A binder for this site has to satisfy two kinds of chemistry at once. The target, an Immunity protein 35 domain-containing protein from Mycolicibacter, presents a proline-rich, largely hydrophobic loop beside strands bearing charged side chains. A 67-residue minibinder must cover the nonpolar surface without stranding those charges. All structures and binding outcomes here are computational estimates, and none has been measured.

Target sequence: MSHASAVRGAPIDPELDTVLAEHGWILVDREGWSDTYDWPPSESDTTGDVTYLIITQPVPPLRTCPYRLCLVDGERLLYSTSDALVADLDAIEAYRFQRDKANREPPLNVFVHAALR

Starting binder: MKVTLTSEKGRKYDVEASKIAEYNGESVLDVSLKSDGNPPIDMSFFSGSSEEELIENLQIAVNYVDQ

Modelled complex:
């Protein structure tokens, strides 16, 4: 937990921010309504894209989906809670681009929560 | 859907909403709220399918983000 991180404004989800930092996710943007984290190990040799996570401010009383995960191949998974995201986090971190969607590892059906599939 | 909504303070927002998924029988919508001179604010939320419910929810979002 870094003293300097608090100077740029508070994370939208402080507990998840800590977990992501411990795993090596990189905060790349903190705008007033969203935090964006990149996962550099996922970088595709083909496109240069990475898996990234956008956390947005909730808007009560709406039932927002604050956690939008964008896998390196453009597939989107929405999570309504951080616990649901964390349950998939190992699979998310292992996910890699392959041109043939049928050969993706781990395959998309391994993701247990709130996926837009 | 594209609509212009006015906040409680009188600021106009150009609002775009599109359905991106269904989850547990509800629609998940991507929404962009744009006021003049400001970057768009993006969010996703669950909504029922009726247009009346969607407009009510978009009005809530506009009033909440309007400072």
């Amino acid at each position: 937990m870094s003293h300097a991180s608090a100077v740029r404004g508070a994370p939208i989800d402080p507990e998840l921010d800590t977990v992501l930092a411990e795993h090596g996710w990189i905060l790349v943007d903190r705008e007033g309504w969203s935090d964006t984290y990149d996962w550099p190990p996922s970088e595709s040799d083909t496109t240069g894209d990475v898996t990234y996570l956008i956390i947005t401010q909730p808007v009560p009383p709406l039932r927002t989906c604050p956690y939008r995960l964008c896998l390196v191949d453009g597939e989107r998974l929405l999570y309504s809670t951080s616990d649901a995201l964390v349950a998939d986090l190992d699979a998310i971190e292992a996910y890699r681009f392959q041109r043939d969607k049928a050969n993706r590892e781990p395959p998309l059906n391994v993701f247990v929560h709130a996926a837009l599939r | 859907m594209k609509v212009t909504l006015t906040s409680e303070k009188g600021r106009k927002y150009d609002v775009e909403a599109s359905k991106i998924a269904e989850y547990n029988g509800e629609s998940v919508l991507d929404v962009s709220l744009k006021s003049d001179g400001n970057p768009p604010i993006d969010m996703s939320f669950f909504s029922g399918s009726s247009e009346e419910e969607l407009i009510e929810n978009l009005q809530i979002a506009v009033n909440y983000v309007d400072q």

The binder's fourth strand makes backbone hydrogen bonds with target R63 and C65, while its helix lies against the target loop from V59 to L62. Substitutions always refer to the binder, and each round modifies the best design so far.

Round 1 makes D30Y, S44R and Y64E. D30 forms salt bridges with target R68 and R76, S44 hydrogen-bonds to target R68 and the C65 backbone, and helix residue Y64 packs against target W33, V59 and P60. The variant is predicted to bind far worse. No reliable pose emerges, but losing an acid and adding a base near two arginines plausibly causes repulsion.

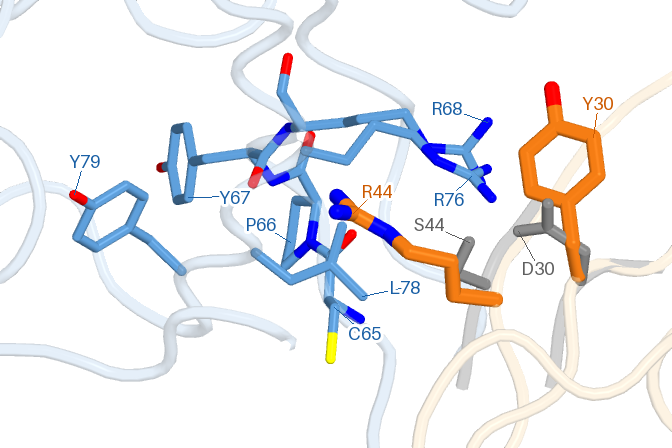
S44R and D30Y overlaid on the earlier pose near target C65, R68 and R76, with old side chains gray, new ones orange and target residues blue. Only one of the repeated predictions is pictured each time, with dashes for its possible hydrogen bonds; the text goes by what most predictions agree on, which may be fewer bonds.

Round 2 tries E26M, I60L and A61L. Third-strand E26 pairs with target R63; on the helix, I60 rests on target P61 and L62, and A61 grazes target V59 and L62. The calculation disfavors the set. L61 now packs against both its neighbors, but the salt bridge disappears and L60 keeps only target P61, losses that may outweigh the gain.

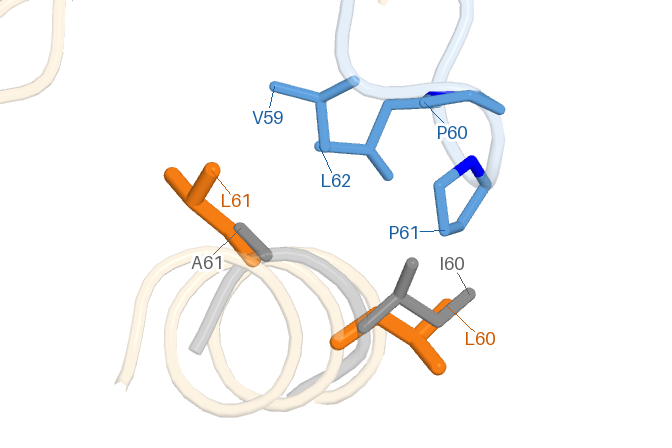
I60L and A61L beside target V59, P60, P61 and L62.

Round 3 combines V28L, N57D and V65Y. Third-strand V28 skims target C65 and L78, while helix residues N57 and V65 touch target L62 and W33, respectively. This variant is predicted to bind better and becomes the best design so far. L28 packs against target L78, and D57 stays on target L62. Y65 keeps target W33, adds V59 and hydrogen-bonds to the Q57 backbone. Tyrosine's ring and hydroxyl seem suited to this mixed surface, though the three substitutions share the credit.

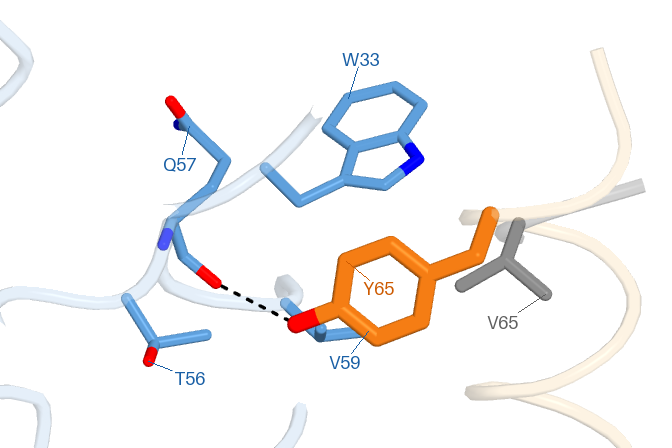
V65Y with target W33, Q57 and V59.

Round 4 brings E26D and Y65N, altering the partner of target R63 and the tyrosine spanning target W33, Q57 and V59. The result is a poorer predicted binder. D26 preserves the salt bridge, whereas N65 reaches only target W33, making the missing tyrosine the likelier cause.

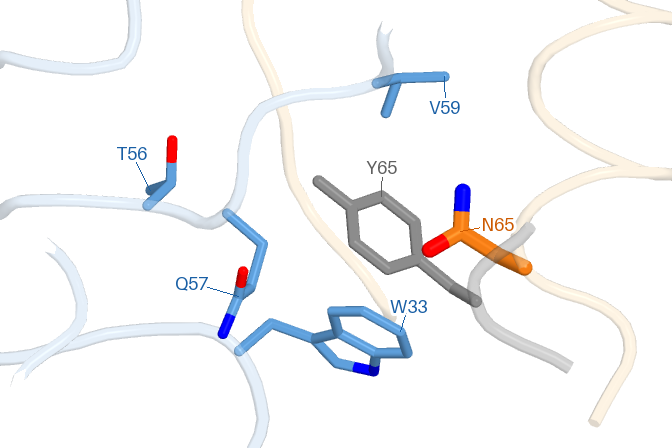
Y65N near target W33, Q57 and V59.

Round 5 introduces Y23L, A61V and Y65V. Second-strand Y23 lies on target A115 and L116, A61 sits just off target V59 and L62, and Y65 bridges target W33, Q57 and V59. Together they are predicted to destabilize the complex greatly. L23 has no consistent partner, V65 retains only target W33, and V61 adds no real packing. Binder I60 also leaves target L62, suggesting a disturbed helix fit.

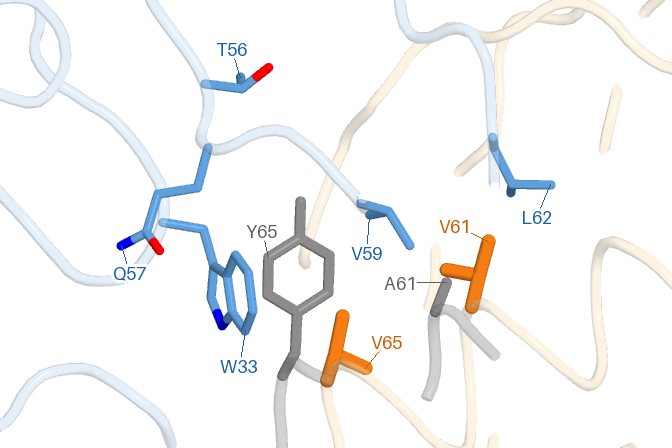
Y65V and A61V among target W33, Q57, V59 and L62.

Round 6 pairs L28G, at the contact with target L78, and A61F, facing target V59 and L62. Predicted binding is far weaker, and the model cannot place the binder with confidence. Glycine removes a packing side chain and can loosen a strand, while phenylalanine may crowd the helix against the loop.

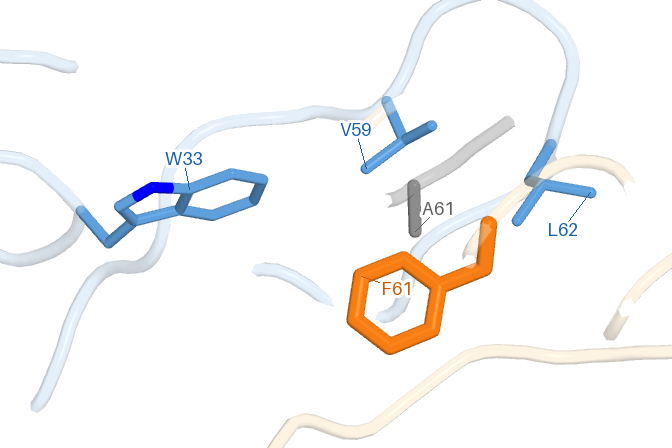
A61F with target W33, V59 and L62.

Round 7 makes L28Y, I41W and Y64I. L28 touches target L78, fourth-strand I41 touches target W33, and Y64 covers target Q57, V59 and P60 while hydrogen-bonding to the P58 backbone. The calculation strongly disfavors this variant. The pose shifts: Y28 adds contacts with target C65 and W41 keeps target W33, but I64 trades the hydrogen bond for packing on target W33, V59 and L62. Binder Y65 loses target W33, so the new contacts apparently come at the expense of the old fit.

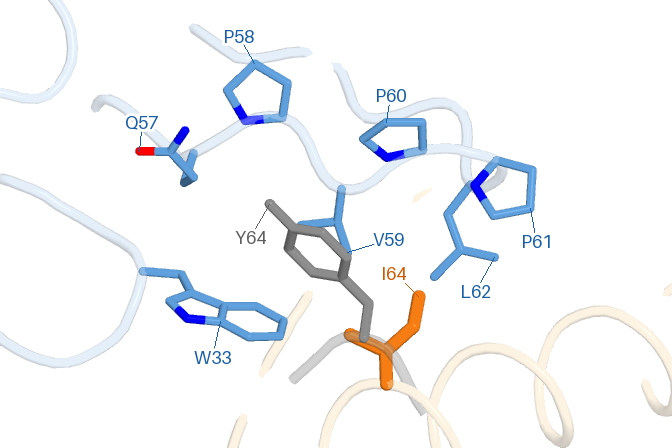
Y64I beside target W33 and the loop from Q57 to L62.

Round 8 tests D30E and S44K. D30 now only brushes target R68 and L78, while S44 still hydrogen-bonds to target R68 and C65. The pair is predicted to bind much more weakly, and no dependable pose results. As in round 1, a long positive side chain at 44 may be repelled by target R68, although position 30 changes both times.

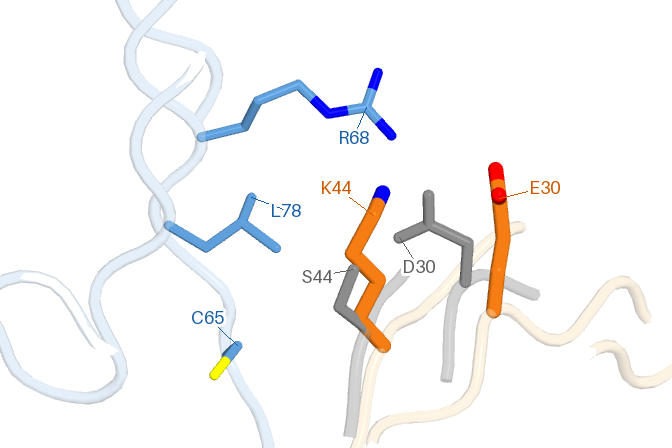
S44K and D30E near target C65, R68 and L78.

Round 9 combines L28W with P39I. L28 packs against target L78, and P39 occupies a binder loop with no lasting target contact. This is a far poorer predicted binder. With no trustworthy pose, the cause is uncertain; tryptophan may be too large, or the loop may suffer from losing proline's rigidity.

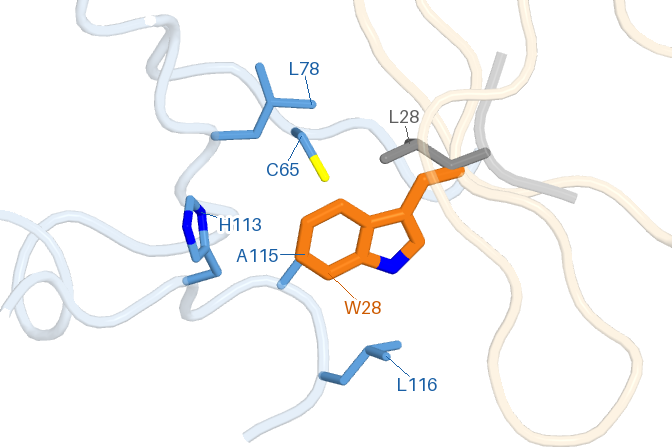
L28W with target C65, L78, A115 and L116.

Round 10 applies Y23L and Y65V, replacing the tyrosines on target A115 and L116 and on target W33, Q57 and V59. The variant is predicted to bind worse. L23 again disengages, and V65 holds only target W33. The drop is smaller than in round 5, which differs only by A61V, suggesting that a branched side chain at 61 carries its own cost.

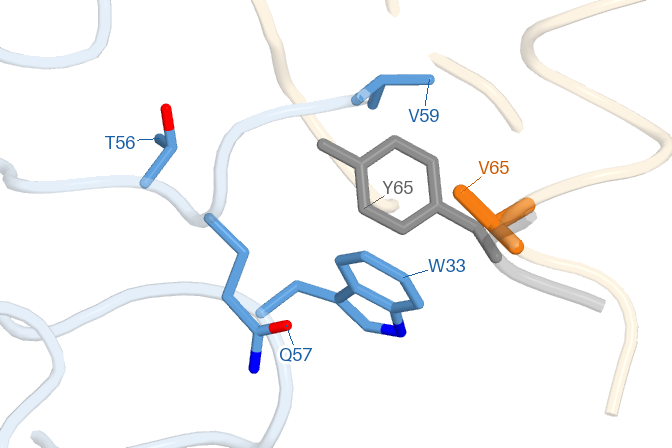
Y65V beside target W33, Q57 and V59.

Round 11 makes S44I and I60S, changing the hydrogen-bond partner of target R68 and the side chain on target P61 and L62. A large destabilization of the complex is predicted. I44 keeps the backbone bond and packs on target C65 and L78, but cannot hydrogen-bond to R68, and S60 hardly reaches target P61. Each site seems to receive the wrong polarity.

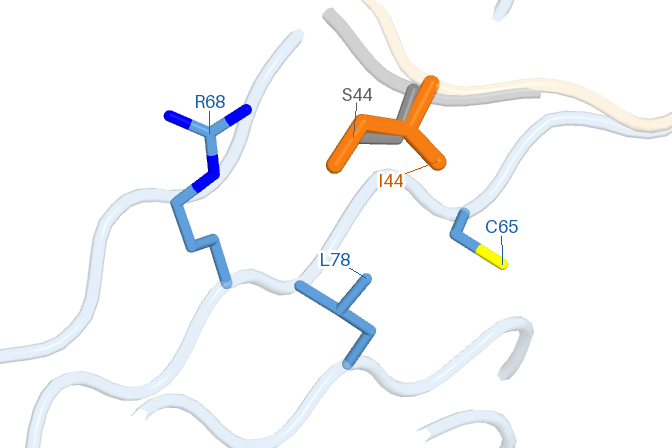
S44I among target C65, R68 and L78.

Round 12 tries I60A and Y65V, at helix positions covering target P61 and L62 and target W33, Q57 and V59. The calculation disfavors the pair. A60 only grazes target P61, and V65 keeps just target W33. Both smaller side chains probably leave hydrophobic surface uncovered.

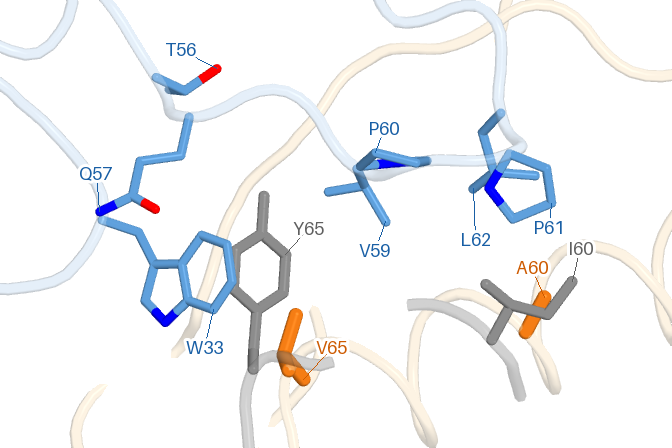
Y65V and I60A with target W33, V59, P61 and L62.

Round 13 introduces M43N, S44T and D57Y. Fourth-strand M43 packs on target V59, S44 bonds to target R68 and C65, and D57 touches target L62. Binding is predicted to be weaker. N43 moves to target T56, T64 and the Q57 backbone, while Y57 stays on target L62. T44 keeps target C65 but loses R68, and binder I60 slips off target P61. The new contacts apparently do not repay those lost.

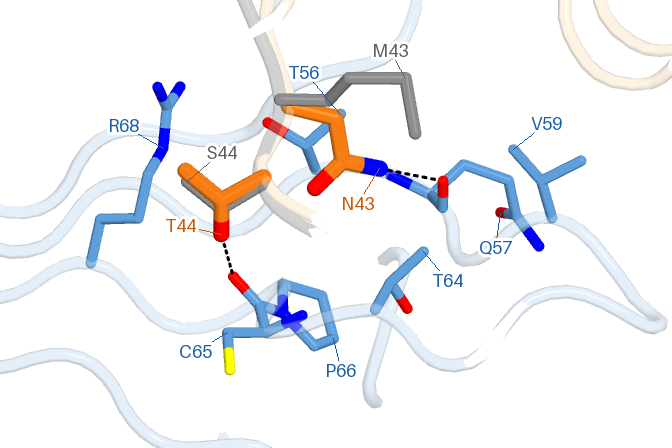
M43N and S44T near target T56, Q57, V59, C65 and R68.

Round 14 pairs D30E with F46V. D30 lies lightly against target R68 and L78; fourth-strand F46 bonds to the target R63 backbone and packs on R63, C65 and A115. The variant is predicted to bind far worse. E30 gains a salt bridge with target R76, while V46 keeps target R63 but exchanges C65 and A115 for L116. Losing the aromatic ring may be costly, though the longer acid cannot be excluded as a cause.

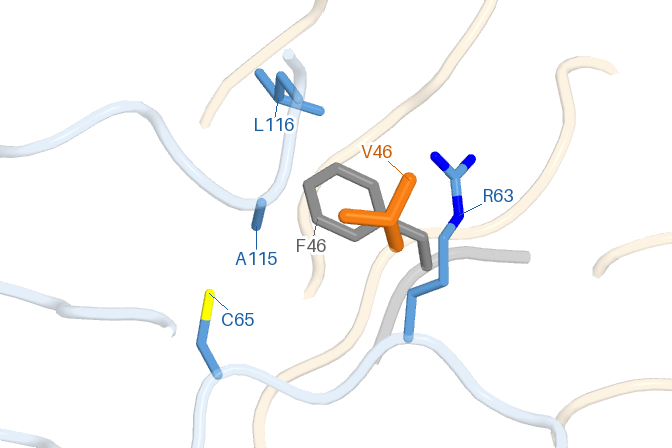
F46V with target R63, C65, A115 and L116.

Round 15 tests D57L and I60E, both at contacts with target L62, with I60 also on target P61. These are strongly disfavored by the calculation. L57 keeps its partner, but E60 retains only target P61. A carboxylate against this nonpolar loop probably sheds water with no opposite charge to compensate.

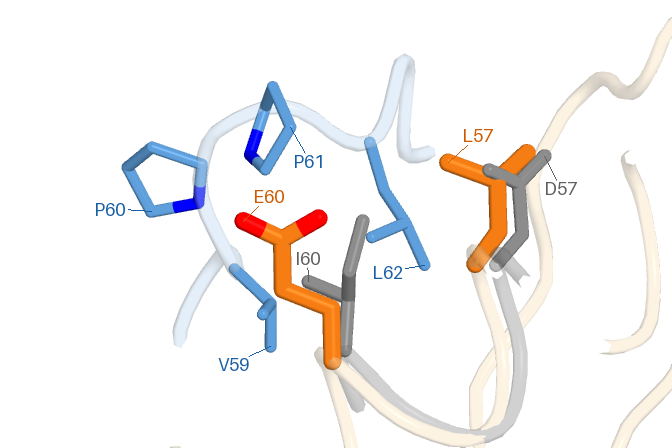
I60E and D57L beside target P61 and L62.

Round 16 makes M43L and S44N, at the strand positions touching target V59 and target C65 and R68. The pair is predicted to stabilize the complex and is carried forward. L43 only skims target V59 and R68, while N44 keeps the backbone bond and adds packing on target L78. A compact, neutral amide may suit this partly polar spot, but the contacts explain the gain only weakly.

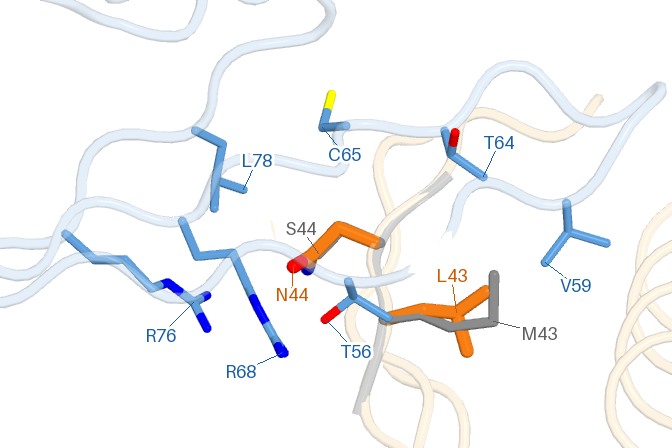
S44N and M43L among target V59, C65, R68 and L78.

Round 17 combines L43Q, F46W and Y64E. L43 brushes target V59 and R68, F46 rests on target R63 and C65, and Y64 packs on target Q57, V59 and P60, hydrogen-bonding to Q57 and the P58 backbone. A much poorer predicted binder results. Q43 bonds to the target Q57 backbone and W46 keeps target R63, but E64 touches only target V59. Stripping the ring from the loop is the likeliest cause.

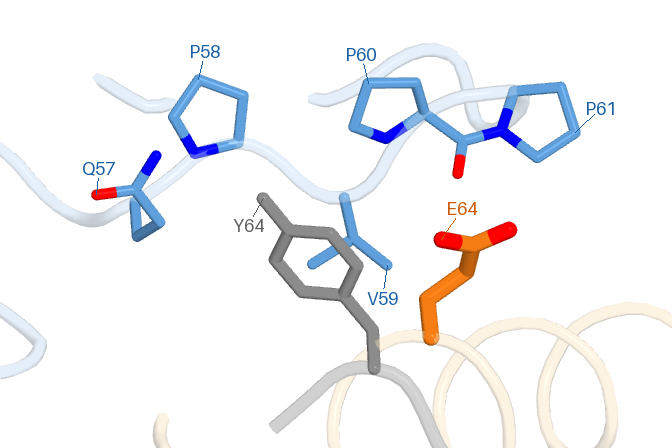
Y64E against the target loop from Q57 to P61.

Round 18 makes P39R and F46W. P39 has no regular target partner, and F46 contacts target R63 and C65. This variant is predicted to bind more tightly and is kept. R39 forms salt bridges with target D29 and E31, plausibly benefiting from a previously unused acidic patch. W46 stays on target R63 without packing on C65. Its presence here suggests it was not the main problem in round 17, although its own contribution is not isolated.

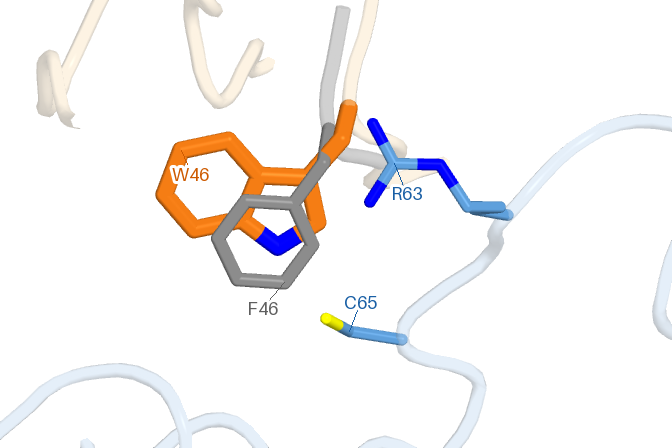
F46W beside target R63 and C65.

The best design overall carries V28L, P39R, M43L, S44N, F46W, N57D and V65Y. It is predicted to bind far better than the start, with a confidently modelled interface.

Final binder: MKVTLTSEKGRKYDVEASKIAEYNGESLLDVSLKSDGNRPIDLNFWSGSSEEELIEDLQIAVNYYDQ

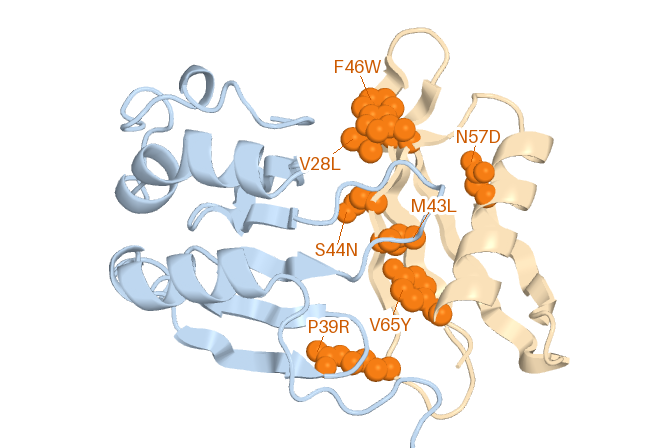
The final complex, with the target pale blue, the binder pale orange and side chains that differ from the start as orange spheres.

The predictions favor a binder whose positions 44 and 46 pair with the backbone of target C65 and R63. Position 44 does best with a small, neutral polar side chain able to reach target R68, and 46 with an aromatic ring. Hydrophobic residues at 41, 43 and 45 cover target W33, V59 and L62, with leucine at 28 on target L78. On the helix, the preferred set is isoleucine at 60, alanine at 61 and tyrosines at 64 and 65, which combine packing with hydrogen bonds to the target loop. Around this core, acids at 26 and 30 meet target R63 and R76, and arginine at 39 meets target D29 and E31.

The calculations argue against positive charge at 44, acids at 60 or 64, extra bulk at 61, glycine or large rings at 28, and replacing the tyrosines at 23, 64 and 65 with smaller residues. Because substitutions were tested in groups, most of these single-position preferences remain inferences.